# Substitutions in a minibinder against a Chlorophyta UBC core domain protein

The binder covered a helix, neighbouring strands and several loops of its target, a UBC core domain-containing protein from Chlorophyta. This surface mixed hydrophobic side chains with polar and charged ones.

Target sequence: MAQATRLSTVAQRRIQSELNEWMRSPPEGCCLESCEPMTSWVVIMQGPEGAGGVRLYSDEVFRVRIDFGEQYPLDPPDVIFLAPAPIHPHIYSNGHICLDILYSGRNGGWSPALTMSKVVLSLRSMLASNTDKRKPPGDAEYCARVGNRSPKLSNWVFEDDKV

Starting 84-residue minibinder: SLQERLKEDFPFLMRMAELVKEYKVENMTEEEVLEKFKELVPSNYEVKGVRYVPSIEPDLQFVYIKIETEYGRELTFARLIPKR

The predicted pose of the binder on its target:
């Protein structure tokens, strides 16, 4: 139990630095519900208004769980929506998120320069840009197959998903 | 539902974060901060505890303030302040 929450010195320094920055300049429309222990954050996110008056999420509030690993920031954290997840073509019912900046490896876009403030703003922007409020294809099958495993273990494909 | 309650409480949650940011507590004990914030928050919320926690920046520390909502959810607000 204690070892499951222990972070490297590098990770601890980075997370506390990010928390200091968050407290000085919080992301728009977001606040921290929980940051104790500092290894696991819960962010409350007000659903954004979309461009041109699109209002798919503006009356909703979401919660995002961020679980930092020992090798942060070299490795990305687990980032998932807590239930109920937004209904979105790239967000599964279990809260797993198909967004390239959340994942490393050949197909991912994670960079140690990304902060949780930037990540959370990117999630909010992903909601704001959506015009089609529906679940991903194969949502139920995906959720059943992966269970409670980390979304970082999924084989995401992002190559033509940017458009 | 939890979503509906959080939606109703969200303006207060944002205001509480600003209150913690604005209020200077660096010369108060945890107990003094607790009693002060009990005065500052609306009566439908309960201030559960206050803790000073070291920051990586040596001249600074966090103050954590825990508040419980009417539906039993605890929320933690943090502010970076000078050490006493």
């Amino acid at each position: 139990m204690a070892q499951a929450t222990r972070l490297s010195t590098v990770a601890q320094r980075r997370i506390q630095s990010e928390l200091n920055e968050w407290m000085r300049s919080p992301p728009e429309g977001c606040c921290l519900e929980s940051c104790e222990p500092m290894t696991s954050w819960v962010v409350i996110m007000q659903g954004p208004e979309g461009a041109g008056g699109v209002r798919l999420y503006s009356d909703e509030v979401f919660r995002v769980r961020i679980d930092f690993g020992e090798q942060y920031p070299l490795d990305p954290p687990d980032v998932i929506f807590l239930a109920p997840a937004p209904i979105h073509p790239h967000i599964y019912s279990n809260g797993h998120i198909c967004l390239d900046i959340l994942y490393s490896g050949r197909n991912g876009g994670w960079s140690p320069a990304l902060t949780m403030s930037k990540v959370v703003l990117s999630l909010r922007s992903m909601l704001a840009s959506n015009t089609d409020k529906r679940k991903p294809p194969g949502d139920a099958e995906y959720c059943a197959r992966v269970g409670n495993r980390s979304p970082k273990l999924s084989n995401w494909v992002f190559e033509d998903d940017k458009v | 539902s939890l979503q509906e309650r959080l939606k109703e409480d969200f303006p207060f949650l944002m205001r509480m974060a600003e209150l913690v940011k604005e209020y200077k507590v660096e010369n108060m004990t945890e107990e003094e901060v607790l009693e002060k914030f009990k005065e500052l928050v609306p009566s439908n919320y309960e201030v559960k505890g206050v803790r000073y926690v070291p920051s990586i920046e040596p001249d600074l520390q966090f103050v954590y303030i825990k508040i419980e909502t009417e539906y039993g959810r605890e929320l933690t607000f943090a502010r970076l302040i000078p050490k006493r």

All structures and binding effects here were computed and would need experiments to confirm them. Each mutant was compared with its parent sequence, the best design up to that point.

## 1. Leu2→Phe

Leu2, in the binder's first helix, only grazed target Arg63. With Leu2→Phe, predicted binding improved, and the substitution was kept. The ring lay against target Arg63 and Pro84, probably covering surface that leucine could not reach.

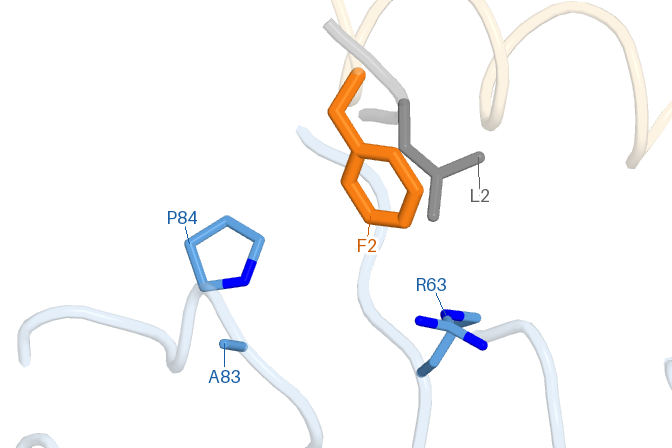
Binder Leu2→Phe is shown with the old side chain in gray, the new one in orange, and target Arg63, Ala83 and Pro84 in blue. Here and below, any dashes link polar atoms that lie close in one sampled model; the description keeps to bonds found in a majority of the models.

## 2. Lys7→Ile and Arg79→Lys

Binder Lys7, in the first helix, hydrogen-bonded to the target's Asp59 backbone and rested on its Val61. Binder Arg79, in the third strand, brushed target Met23. With both substitutions, engagement was predicted to be impaired, and the parent sequence stayed. No reliable pose emerged, so neither change could be singled out.

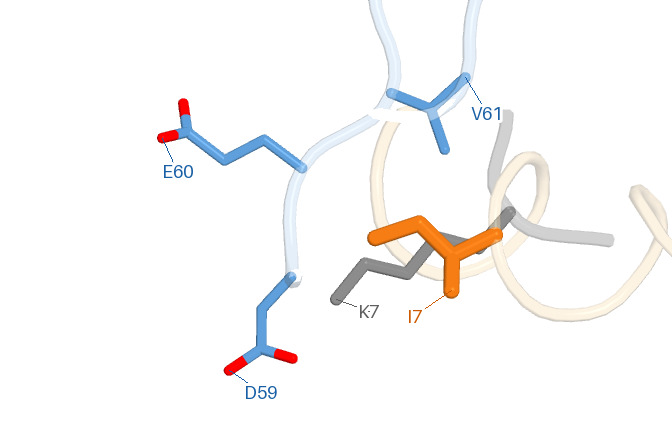
Binder Lys7→Ile is shown with target Asp59, Glu60 and Val61.

## 3. Gln3→Trp and Leu13→Met

In the binder's first helix, Gln3 hydrogen-bonded to the backbone of target Val61, and Leu13 touched target Cys31. The double mutant's computed affinity decreased, and it was dropped.

The new side chains touched the same partners, but the hydrogen bond vanished and the pose shifted. Binder Phe2 and Leu6 lost target Arg63, and Phe2 also lost target Pro84. The bulky indole may have displaced the helix, although it was not tested alone.

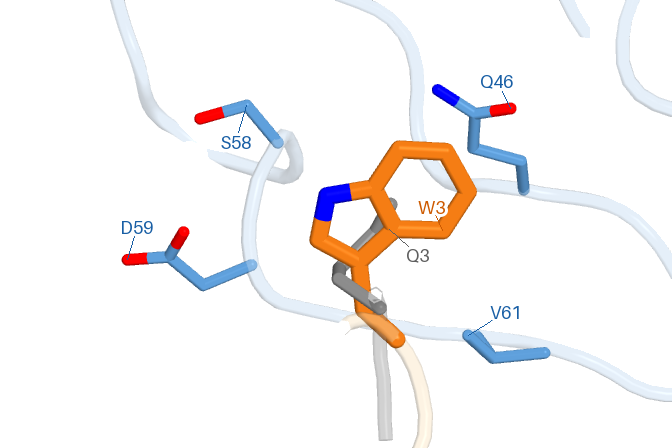
Binder Gln3→Trp is shown near target Gln46, Asp59 and Val61, with the old binder laid onto the new pose.

## 4. Lys7→Asn

Binder Lys7 reached across target Val61 to the backbone of target Asp59. The Lys7→Asn mutant was expected to bind less tightly than the parent sequence and was discarded. It could not be placed reliably, but asparagine may have been too short and polar to replace lysine's hydrocarbon stem.

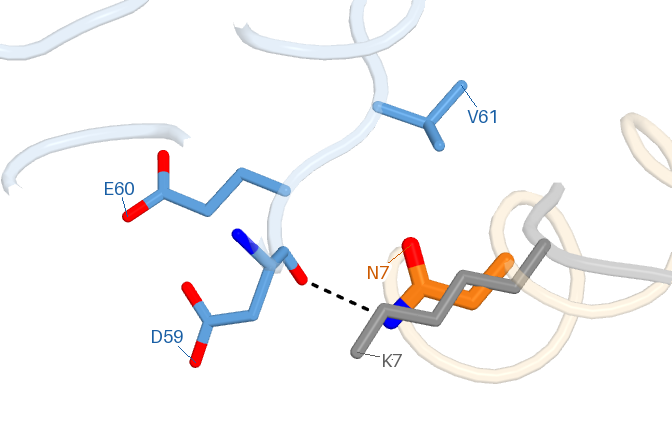
Binder Lys7→Asn is shown with target Asp59, Glu60 and Val61.

## 5. Tyr64→Phe

Tyr64, in the binder's second strand, lay against target Cys35 and Glu36. The Tyr64→Phe mutant was predicted to bind less avidly, so the parent sequence stood. Phenylalanine touched target Glu36 and Met38. Losses elsewhere, including a salt bridge from binder Glu57 to target Arg24, may have outweighed the new contacts.

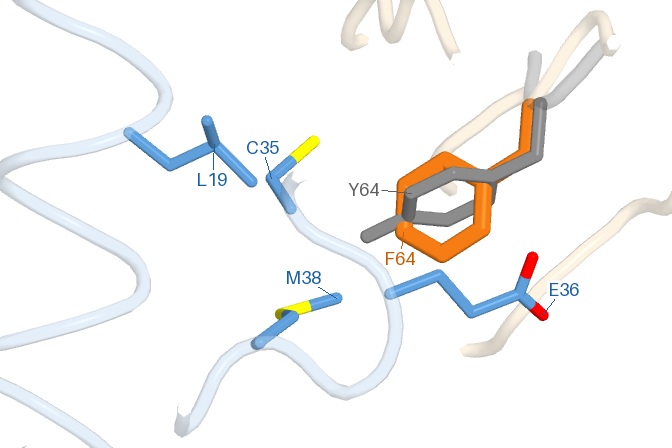
Binder Tyr64→Phe is shown with target Leu19, Cys35, Glu36 and Met38.

## 6. Phe62→Tyr

Binder Phe62, also in the second strand, rested on target Leu19. Phe62→Tyr was modelled as an improvement and was carried forward. Tyrosine touched target Leu19, Asn20, Met23 and Met38 and hydrogen-bonded to Asn20. A ring with a polar tip apparently suited this hydrophobic patch bordered by an amide.

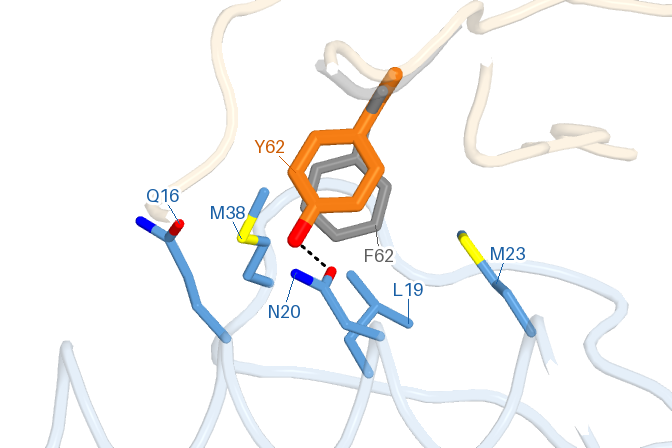
Binder Phe62→Tyr is shown with target Leu19, Asn20, Met23 and Met38.

## 7. Leu6→Tyr

Leu6, in the binder's first helix, sat against target Val61 and Arg63. With Leu6→Tyr, predicted binding worsened greatly, and leucine stayed. Tyrosine kept both contacts and added hydrogen bonds to the target's Arg63 and Ala83 backbone, so the contacts did not explain the loss. Burying a larger, more polar group may have cost more than those bonds repaid.

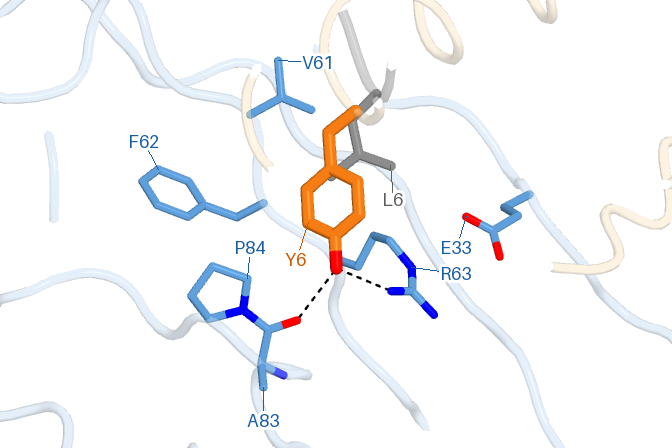
Binder Leu6→Tyr is shown with target Val61, Arg63 and Ala83.

## 8. Gln3→Tyr

Binder Gln3 both touched target Val61 and hydrogen-bonded to its backbone. When the binder took on Gln3→Tyr, its predicted engagement was severely impaired, and the mutant was dropped. No dependable pose was found. As with tryptophan, a large ring probably made a poor replacement for a slim amide beside the target backbone.

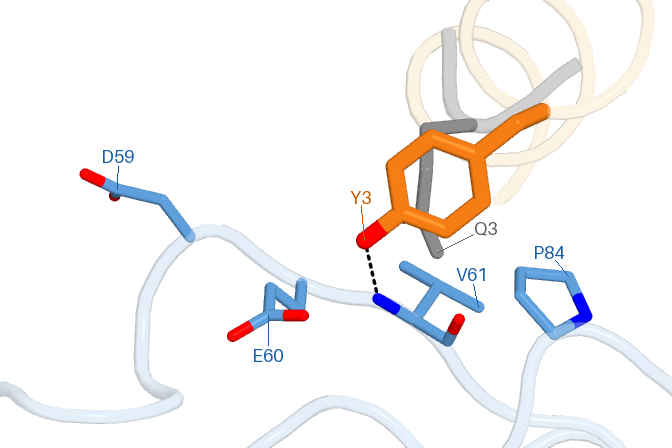
Binder Gln3→Tyr is shown with target Asp59, Glu60, Val61 and Pro84.

## 9. Tyr64→Phe and Arg79→Gln

Binder Tyr64 now only skimmed target Leu19, Cys35, Glu36 and Met38, while binder Arg79 grazed target Met23. The double mutant's computed affinity increased greatly, and it became the parent sequence.

Binder Phe64 settled against target Glu36, Gln79 remained marginal, and binder Glu57 gained a hydrogen bond to target Asn20. These modest changes did not readily explain the gain. Since Tyr64→Phe alone had been unfavorable earlier, either Gln79 or the neighbouring binder Tyr62 may have made the difference.

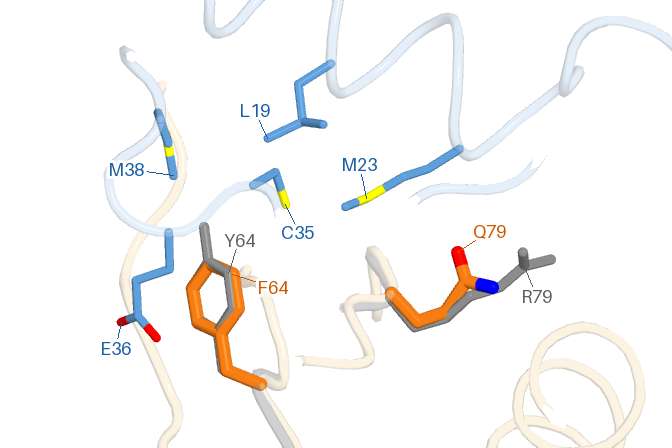
Binder Tyr64→Phe and Arg79→Gln are shown with target Leu19, Met23, Glu36 and Met38.

## 10. Gln3→Trp and Ser55→Phe

Binder Gln3 still bonded to the backbone of target Val61, and Ser55, in a binder loop, lightly touched target Gln16 and Asn20. The mutant was expected to bind far less tightly and was set aside. Its pose was uncertain. The result fitted the earlier aromatic substitutions at binder position 3, although Phe55 could also have contributed.

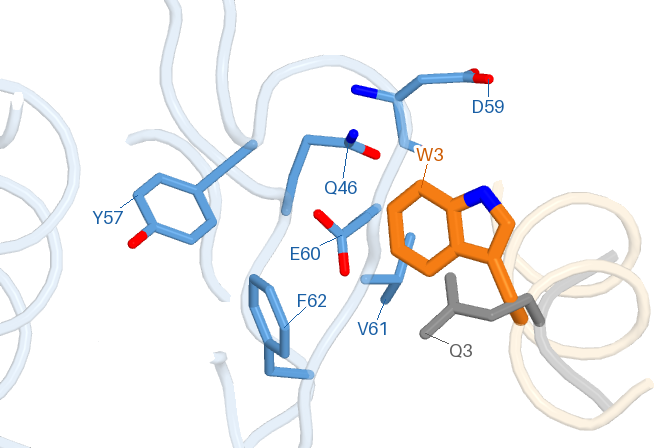
Binder Gln3→Trp is shown near target Asp59, Glu60 and Val61, with the mutant laid onto the earlier design's pose.

## 11. Val33→Ile and Ser55→Asn

Val33, in the binder's second helix, had no lasting contact with the target, while binder Ser55 brushed target Gln16 and Asn20. The mutant was predicted to bind far less avidly, and neither substitution was kept.

Ile33 stayed out of contact, and Asn55 hydrogen-bonded to target Gln16. Elsewhere, binder Lys7 lost a salt bridge to target Asp59, and binder Glu57 traded its bond to target Asn20 for a salt bridge to target Arg13. These exchanges left the size of the loss unexplained.

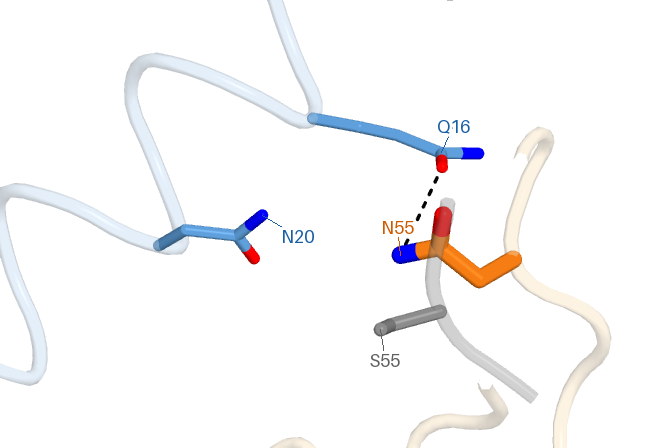
Binder Ser55→Asn is shown with target Gln16 and Asn20.

## 12. Pro11→Glu and Thr76→Asn

Pro11, in the binder's first helix, made no consistent target contact. Thr76, in its third strand, shared a backbone-to-backbone hydrogen bond with target Glu33. Together the substitutions were a predicted improvement, and both entered the parent sequence.

Asn76 kept the backbone bond and also touched and hydrogen-bonded to target Ser34. Glu11 stayed off the interface, but removing proline may have steadied the helix. Either change could have supplied the benefit.

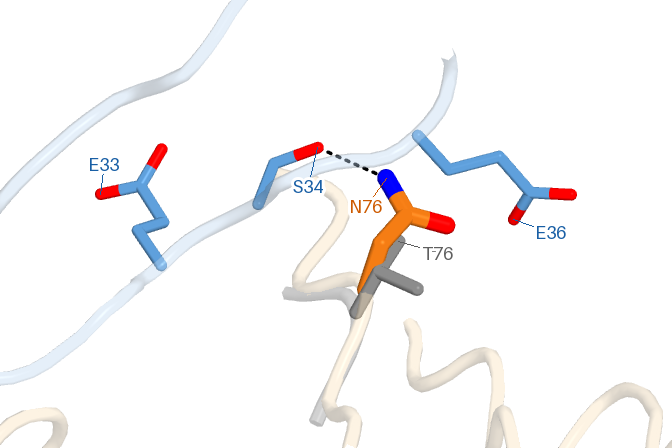
Binder Thr76→Asn is shown with target Glu33, Ser34 and Glu36.

## 13. Lys7→Tyr and Phe10→Thr

Binder Lys7 contacted the target's Val61 and Asp59 backbone. One helical turn away, Phe10 spread over target Gly29, Cys30, Cys31, Ile44 and Gln46. With both substitutions, predicted binding worsened sharply, and the parent sequence stood.

Tyr7 touched target Asp59 and Val61 and bonded instead to the backbone of target Ser58. Thr10 reached only target Cys31. Uncovering that broad patch was a plausible cause, though the two effects were not separated.

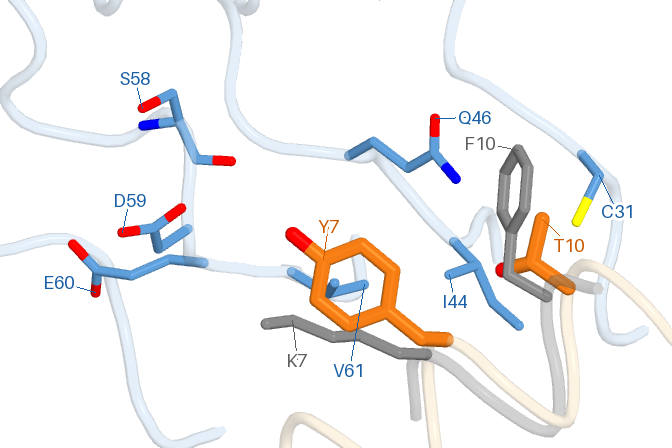
Binder Lys7→Tyr and Phe10→Thr are shown with target Cys31, Ile44, Gln46, Ser58, Asp59 and Val61.

## 14. Phe64→Tyr

Binder Phe64 rested on target Glu36 and Met38. With tyrosine restored, predicted engagement was roughly preserved, and the parent sequence kept phenylalanine. Tyr64 retained the contact with target Glu36. The hydroxyl seemed to matter little in this background, which argued against crediting Phe64 alone for the ninth mutant's gain.

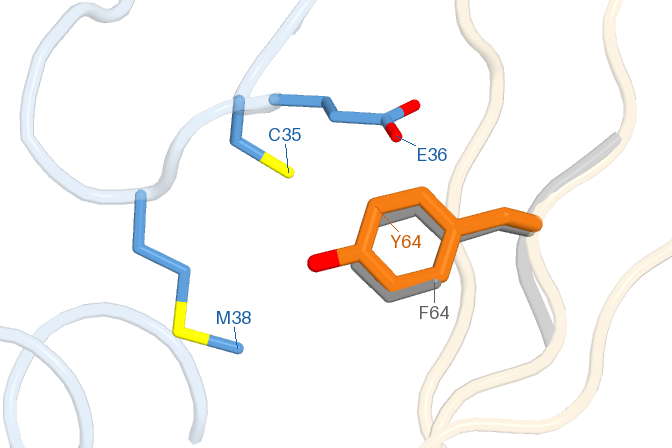
Binder Phe64→Tyr is shown with target Cys35, Glu36 and Met38.

## 15. Lys7→Met

Binder Lys7 still lay on target Val61 and bonded to the backbone of target Asp59. The computed affinity of Lys7→Met about matched that of the parent sequence, which was retained. Methionine lost the hydrogen bond but touched target Gln46 and Val61. Set beside the isoleucine, asparagine and tyrosine mutants, this suggested that a long, flexible, unbranched chain mattered more than charge.

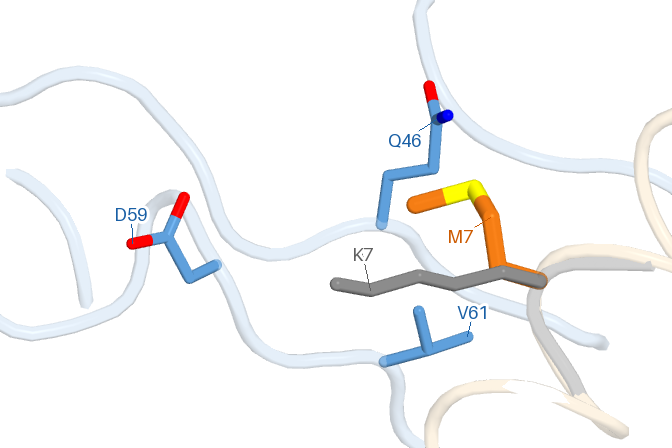
Binder Lys7→Met is shown with target Gln46, Asp59 and Val61.

## 16. Phe2→Tyr and Leu80→Val

Binder Phe2 lay against target Pro84, and Leu80, in the binder's third strand, touched target Asn20, Met23 and Arg24. The mutant was expected to bind about as well as the parent sequence and was not adopted. Tyr2 kept target Pro84, while Val80 kept target Asn20 and Met23. Both positions seemed to tolerate similar side chains, unless opposing effects cancelled.

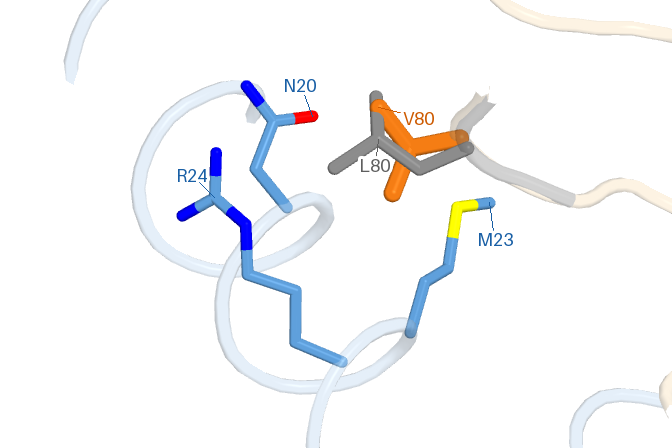
Binder Leu80→Val is shown with target Asn20, Met23 and Arg24.

## The final design

The best design was the twelfth mutant, predicted to bind far better than the start. It carried Leu2→Phe, Pro11→Glu, Phe62→Tyr, Tyr64→Phe, Thr76→Asn and Arg79→Gln, and its interface was modelled with confidence.

Final sequence: SFQERLKEDFEFLMRMAELVKEYKVENMTEEEVLEKFKELVPSNYEVKGVRYVPSIEPDLQYVFIKIETEYGRELNFAQLIPKR

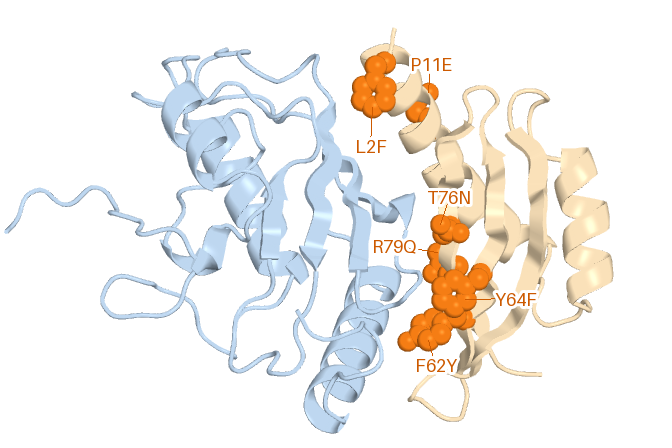
The final complex is shown with the target in pale blue, the binder in pale orange, and side chains that differ from the start as orange spheres.

## What the predictions favored

Along the binder's first helix, the predictions favored an aromatic ring at position 2 against target Pro84, glutamine at 3 for the backbone of target Val61, and leucine at 6. Position 7 suited a long, flexible chain, either lysine or methionine. Phenylalanine at 10 covered the patch around target Cys31 and Ile44.

On the binder's strands, they favored tyrosine at 62, combining hydrophobic contact with a hydrogen bond to target Asn20. Either phenylalanine or tyrosine served at 64 in the final background. Binder Asn76, bonded to target Glu33 and Ser34, was favored only as part of a double substitution, as were binder Glu11 and Gln79. Salt bridges from binder Arg51, Glu57 and Arg73 to target Glu36, Arg24 and Glu33, respectively, were present but never tested directly.

The predictions disfavored aromatic bulk at binder position 3, tyrosine at 6 despite its extra hydrogen bonds, and asparagine at 7. On the weaker evidence of double mutants, they also argued against isoleucine or tyrosine at 7, shrinking Phe10 and enlarging Ser55.